Interface mutations in a nanobody against a Spirosoma BON domain-containing protein

Target sequence: MNSIPDEEQLKKNVEDRIREAILAIEPDAQVTVSVDMRTGKVVVEGADDDLVNRAIDSIPSSDSSDE

Starting nanobody (VHH) sequence: QVQLVESGGGLVQAGGSLRLSCAVSGRDLSRYNSGWFRQAPGKEREFVATIFRVDGSTLYADSVKGRFTISRDTAKNMVFLQMNSLKIEDTALYYCAVWGIEYSDDSPSIDDYDYWGQGTQVTVSS

The site, on a BON domain-containing protein from Spirosoma, spanned helices bearing Val14, Arg17, Asp49 and Asp57, a strand from Gly40 to Glu45, and adjoining loops. Both chains are numbered sequentially, without an antibody numbering scheme. All structures and binding effects described here were computed, and none was measured. Each design mutated the incumbent, the best nanobody up to that point, and was compared with it.

1. Against the target, the variant with valine 54 to isoleucine and glutamate 102 to glycine was predicted to perform far worse than the incumbent. No reliable complex emerged. In CDR2, Val54 had rested on target Arg17 and Ile18, while in CDR3, Glu102 had paired backbones with target Val42 and Val44 and formed a salt bridge with Lys41. Glycine's flexibility may have destabilized that pairing.

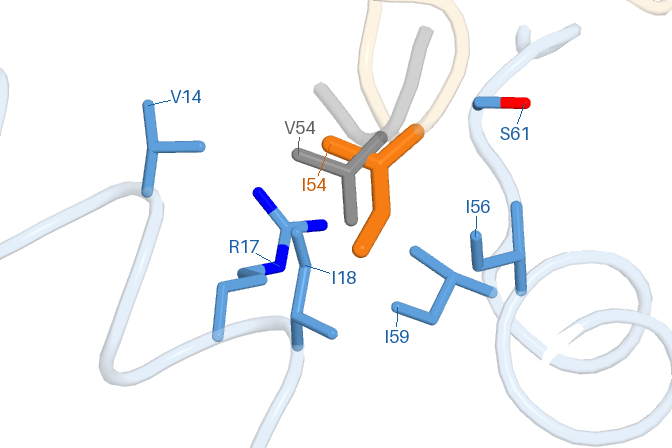
Valine 54 to isoleucine near target Arg17 and Ile18, with the old side chain gray, the new one orange and target residues blue. Only one of the repeated predictions is pictured each time, with dashes for its possible hydrogen bonds; some don't hold up in repeat predictions, and the text doesn't count them.

2. For phenylalanine 52 to glutamine, isoleucine 101 to phenylalanine and isoleucine 110 to alanine, the predicted outcome was a large loss of affinity. The binding mode became uncertain. Phe52 had covered target Val14, Val35, Gly40 and Val42, a nonpolar patch presumably ill suited to glutamine. Ile101 had touched target Val42 and Val44, whereas Ile110 had no stable partner.

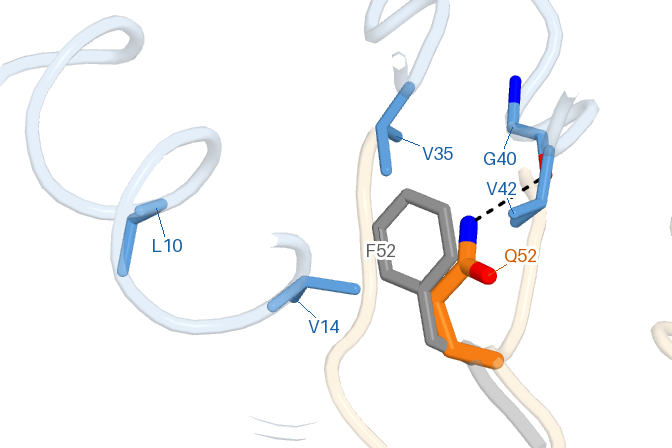
Phenylalanine 52 to glutamine beside target Val14, Val35 and Val42.

3. The variant with serine 30 to asparagine and tyrosine 103 to threonine was modelled as binding better, and became the incumbent. In CDR1, the previously unengaged position 30 gained a hydrogen bond to target Ser61. Thr103 gave up target Val44 but retained tyrosine's packing on Asp48, Asp49 and Val52 and its hydrogen bond to Asp49, suggesting that a small hydroxyl-bearing residue sufficed.

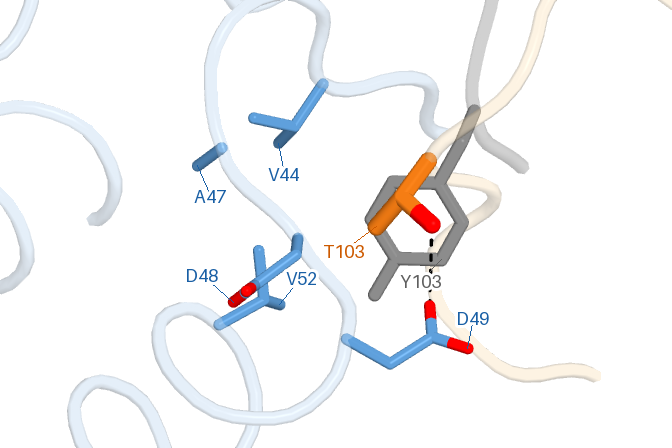
Tyrosine 103 to threonine among target Asp48, Asp49 and Val52.

4. With aspartate 28 to threonine, tryptophan 99 to glutamine and serine 104 to arginine, the nanobody was predicted to outperform the incumbent, and replaced it. Where serine had only grazed target Val44, Arg104 bonded to its backbone, lay across Val43 and formed a salt bridge with Glu45. This plausibly outweighed the loss of tryptophan's packing and hydrogen bond at target Gly40. Position 28 remained unengaged, and Asn30 switched to target Asp57.

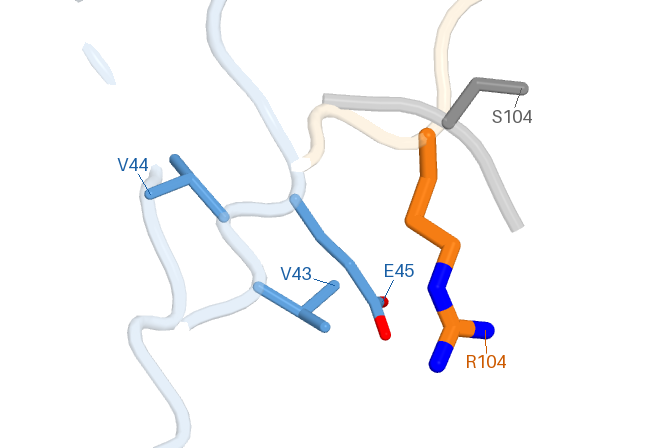
Serine 104 to arginine alongside target Val43, Val44 and Glu45.

5. For glycine 100 to leucine, glutamate 102 to alanine and proline 108 to arginine, the computed outcome was a loss of affinity. Position 100 lost its backbone hydrogen bond to target Lys41, and positions 102 and 104 lost their pairing with the target strand. Arg108 found no partner, where proline had brushed target Asp49. Leucine's bulk may have displaced the loop.

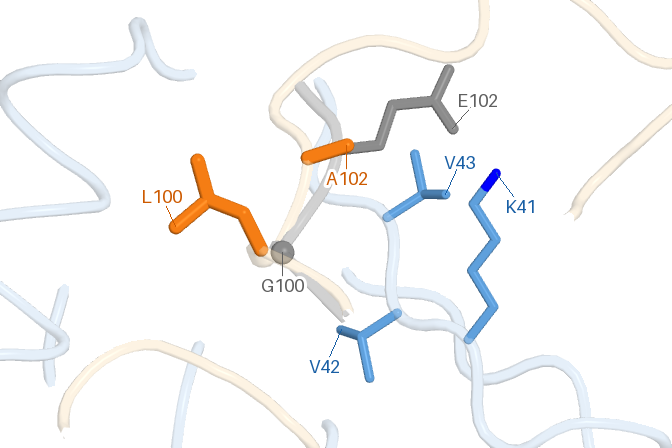
Glutamate 102 to alanine and glycine 100 to leucine near target Lys41, Val42 and Val43.

6. The variant with aspartate 55 to proline, arginine 104 to glycine and aspartate 114 to histidine was expected to bind far worse. Gly104 kept the backbone bond to target Val44 but lost Val43 and the Glu45 salt bridge, while His114 lost aspartate's salt bridge to target Lys41. Pro55, replacing a marginal contact, settled on target Ile59 and Ser62, apparently without compensating for the missing charge pairs.

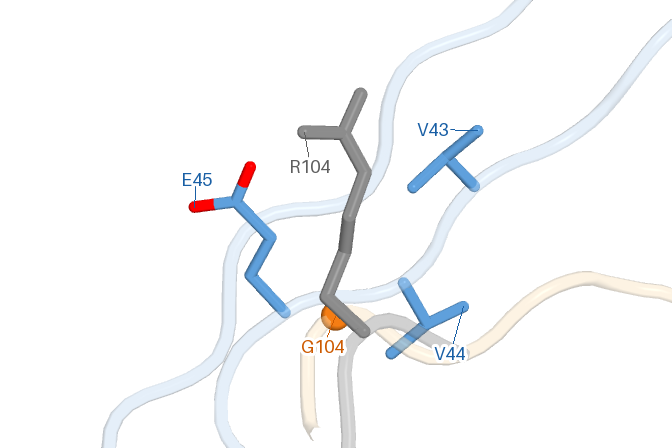
Arginine 104 to glycine beside target Val43, Val44 and Glu45.

7. Against the target, phenylalanine 52 to tyrosine with serine 109 to histidine performed far worse than the incumbent in the prediction. Tyr52 gained a hydrogen bond to the target Gly40 backbone and exchanged Val35 for Val42. His109 lost serine's hydrogen bonds to target Asp49. Either that loss or a hydroxyl in a nonpolar patch could have been responsible.

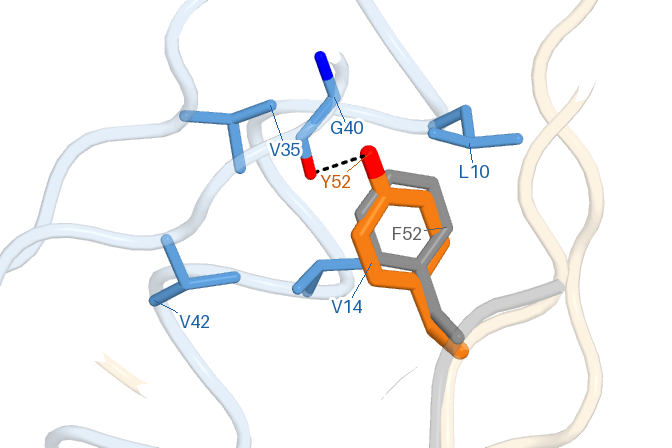
Phenylalanine 52 to tyrosine among target Leu10, Val14, Gly40 and Val42.

8. For arginine 53 to glutamine and serine 107 to tyrosine, the predicted outcome was lower affinity. Arg53 had lain against target Ile56 and Ile59 and hydrogen-bonded to their backbones; the shorter, neutral glutamine scarcely reached them. Tyr107 lost serine's faint contact with target Asp49, and the salt bridge from Arg104 to target Glu45 also disappeared.

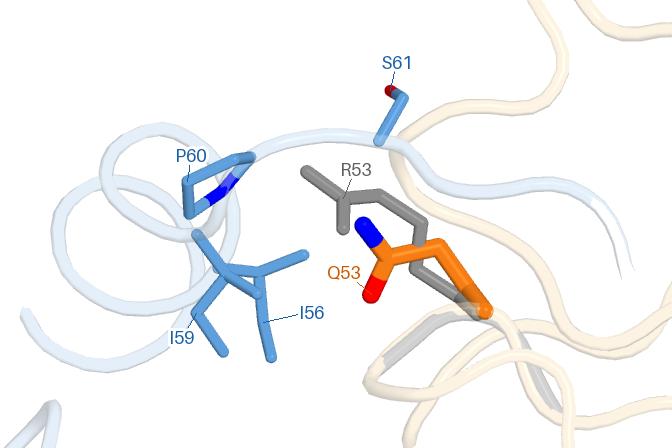
Arginine 53 to glutamine near target Ile56 and Ile59.

9. The variant with arginine 31 to histidine, phenylalanine 52 to leucine and threonine 103 to arginine was predicted to bind far worse. It could not be placed with confidence. The mutations removed Arg31's salt bridge to target Asp57, the aromatic ring on the nonpolar patch, and the hydroxyl bonded to target Asp49, so no single cause could be assigned.

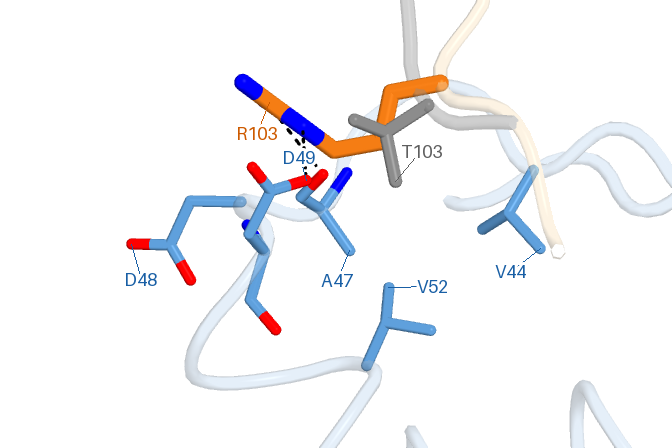
Threonine 103 to arginine near target Asp48, Asp49 and Val52.

10. With aspartate 55 to asparagine, isoleucine 101 to lysine and aspartate 114 to alanine, modelled binding fell far below the incumbent's. No dependable pose was found. Ile101 had nestled among target Val42, Val44, Val52 and Ile56, where burying a charge would probably be costly. Ala114 could not replace the salt bridge to target Lys41; Asp55 had made only marginal contact.

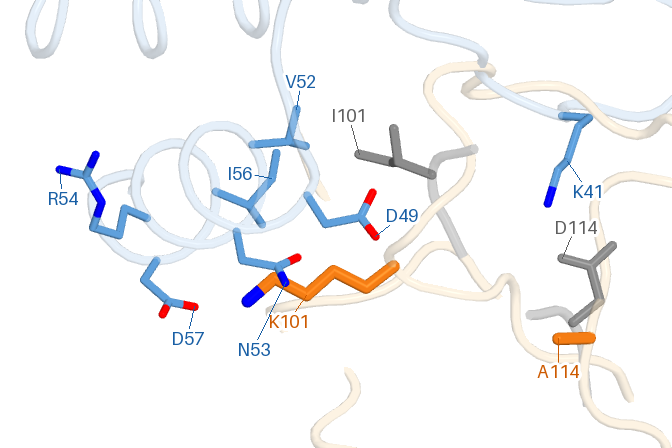
Isoleucine 101 to lysine and aspartate 114 to alanine, overlaid on the incumbent's pose, with target Lys41, Val52 and Ile56.

11. For asparagine 30 to histidine, glutamine 99 to tyrosine and glutamate 102 to leucine, the prediction was a large loss of affinity. His30 dropped the hydrogen bond to target Asp57. However, Tyr99 improved on glutamine's slight contact by bonding to the target Gly40 and Val42 backbones, and Leu102 preserved the strand pairing. Even with hydrogen bonds lost from binder Thr50 and Thr74, the contacts did not clearly explain so large a decline.

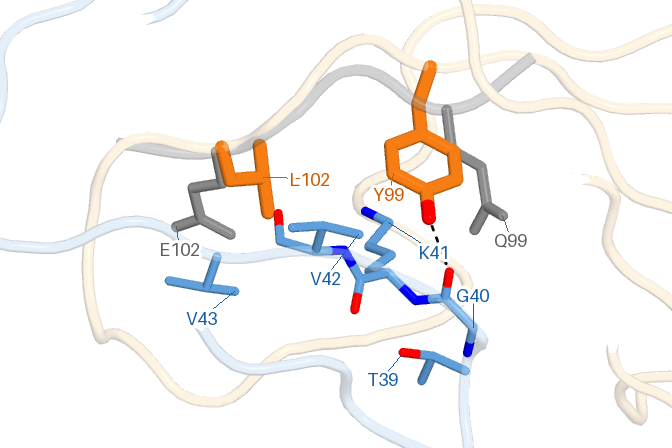
Glutamate 102 to leucine and glutamine 99 to tyrosine along target Gly40 to Val43.

12. The variant with glutamate 102 to alanine, proline 108 to arginine and tyrosine 113 to aspartate was computed to bind better, and became the incumbent. Ala102 lost packing on target Val43 but kept the backbone pairing, which needs no long side chain. Arg108 turned proline's glancing contact with target Asp49 into a salt bridge. Neither residue at 113 held a steady contact. Design 5 shared the first two mutations, so its Leu100 was probably harmful, although Asp113 may have helped indirectly here.

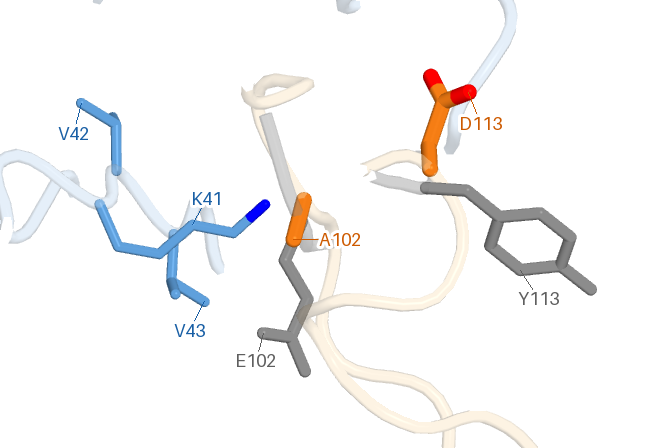
Glutamate 102 to alanine and tyrosine 113 to aspartate, with target Lys41, Val42 and Val43.

13. Against the target, the variant with phenylalanine 52 to leucine, leucine 59 to tyrosine and arginine 104 to tyrosine was predicted to perform far worse than the incumbent. Leu52 touched only target Val14 and Met37, leaving most of phenylalanine's patch. Tyr104 preserved packing on the strand but lost the salt bridge to target Glu45. These losses apparently outweighed Tyr59's new hydrogen bond to target Glu7.

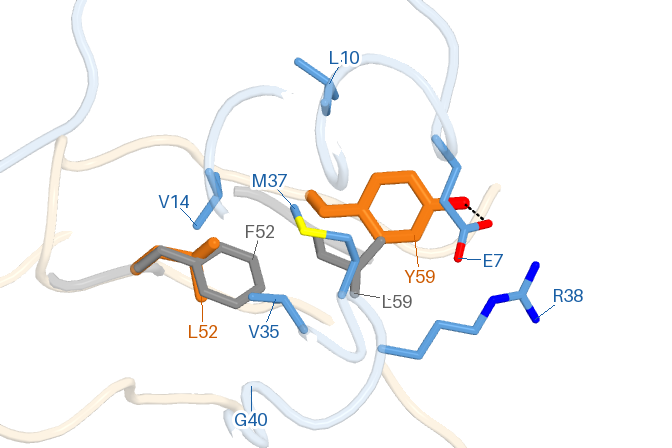
Phenylalanine 52 to leucine and leucine 59 to tyrosine near target Glu7, Val14 and Met37.

14. For serine 57 to leucine, alanine 102 to tyrosine and threonine 103 to tyrosine, the predicted outcome was a steep drop in affinity. No convincing complex formed. Ser57 had touched target Leu10, Ala102 the strand, and Thr103 the surface around Asp49. All three grew larger, so crowding was possible, although the starting design had accommodated Tyr103.

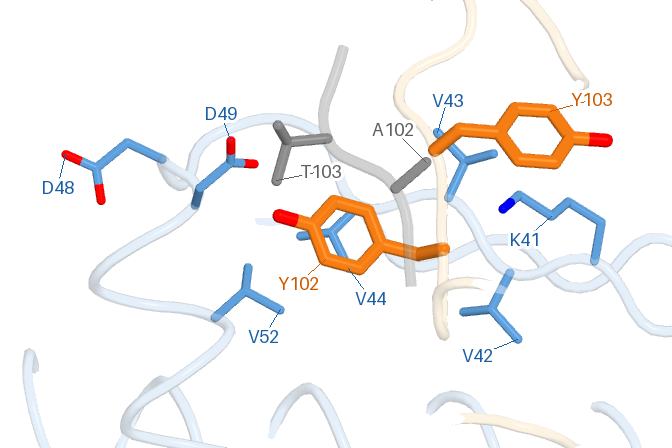
Threonine 103 and alanine 102 to tyrosine, overlaid on the incumbent's pose, near target Val42, Val44 and Asp49.

15. The variant with asparagine 33 to isoleucine, valine 54 to glycine and arginine 104 to leucine was expected to bind far worse. Its placement was unresolved. Glycine removed the side chain lodged among target Val14, Arg17, Ile18 and Ile59, and leucine removed the charge facing target Glu45. Asn33 had only skimmed target Gly40 and Val42.

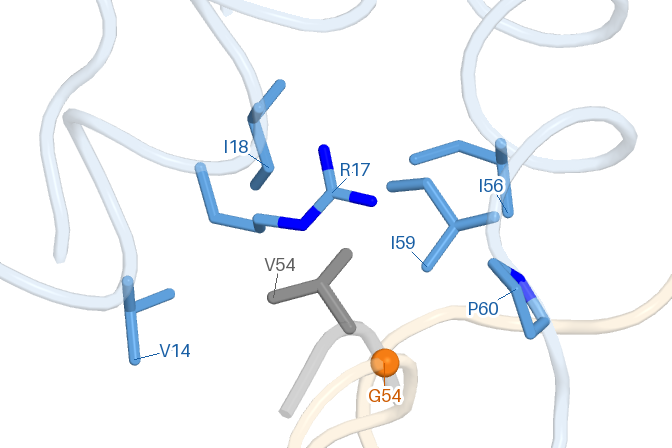
Valine 54 to glycine, overlaid on the incumbent's pose, among target Val14, Arg17, Ile18 and Ile59.

16. With arginine 31 to lysine, valine 54 to isoleucine and threonine 103 to tyrosine, the nanobody was predicted to fare far worse than the incumbent. Despite its charge, Lys31 held neither target Asn53 nor Asp57. Ile54 lost target Val14, and Tyr103 abandoned threonine's contacts, merely brushing Val44. Even conservative mutations thus appeared able to disturb the fit.

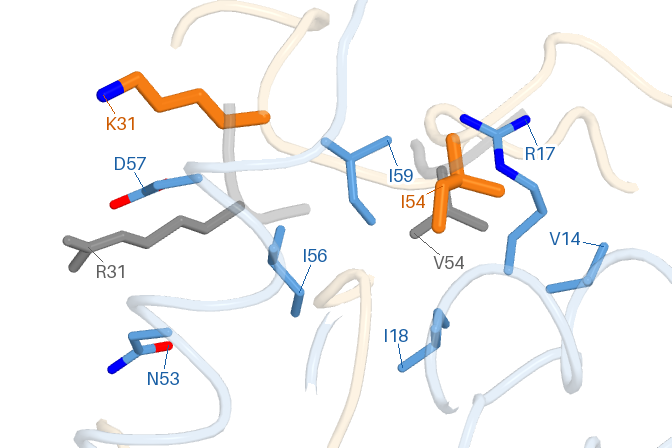
Valine 54 to isoleucine and arginine 31 to lysine near target Val14, Ile18, Asn53 and Asp57.

17. For arginine 31 to lysine, threonine 103 to tyrosine and arginine 104 to serine, the computed outcome was a large loss of affinity. Lys31 again missed target Asp57. Tyr103 packed on target Val44, Asp48, Asp49 and Val52 but lacked threonine's hydrogen bond, and Ser104 kept its backbone bond without a salt bridge to target Glu45. Losing these polar contacts plausibly accounted for the decline.

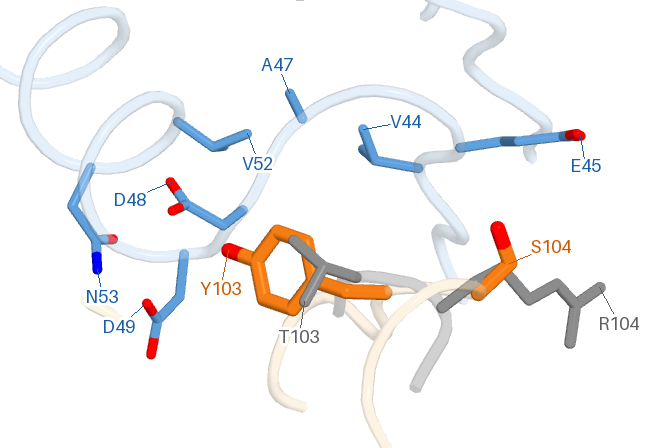
Threonine 103 to tyrosine and arginine 104 to serine near target Glu45, Asp49 and Val52.

The best nanobody overall was design 12, which also carried the mutations of designs 3 and 4. It was predicted to bind far better than the starting design, with a confidently modelled interface.

Final sequence: QVQLVESGGGLVQAGGSLRLSCAVSGRTLNRYNSGWFRQAPGKEREFVATIFRVDGSTLYADSVKGRFTISRDTAKNMVFLQMNSLKIEDTALYYCAVQGIATRDDSRSIDDDDYWGQGTQVTVSS

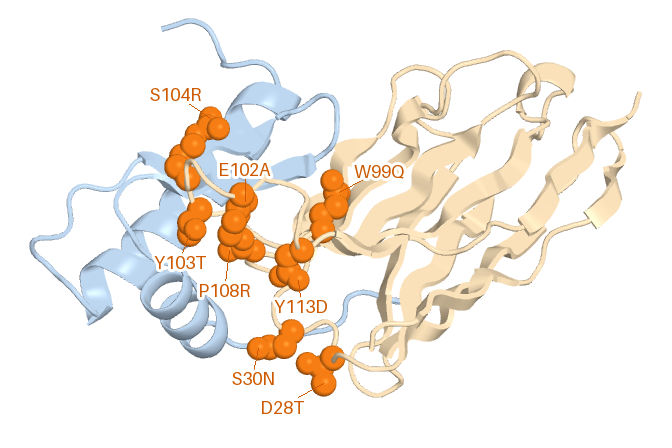
The final complex, with the target pale blue, the nanobody pale orange and side chains differing from the start as orange spheres.

Because mutations always came in groups, the preferences at single positions remained inferences. The predictions favored a CDR3 paired with the target strand, with glycine at 100 and backbone bonds from 102 and 104, where alanine sufficed at 102. They favored nonpolar side chains on the target's hydrophobic surface: Phe52 over Leu10, Val14, Val35 and Val42, Val54 against Val14 and Ile18, and Ile101 among Val42, Val52 and Ile56. Around this core, they favored arginines at 31, 104 and 108 facing target Asp57, Glu45 and Asp49, and Asp114 facing target Lys41. Hydrogen bonds from Asn30 to target Asp57, Thr103 to target Asp49 and Arg53 to the target backbone completed the interface. On this evidence, the changes to avoid were replacing Phe52 or Val54, adding bulk at 100 or 103, putting a charge at 101, and giving up the salt bridges, even by exchanging Arg31 for lysine.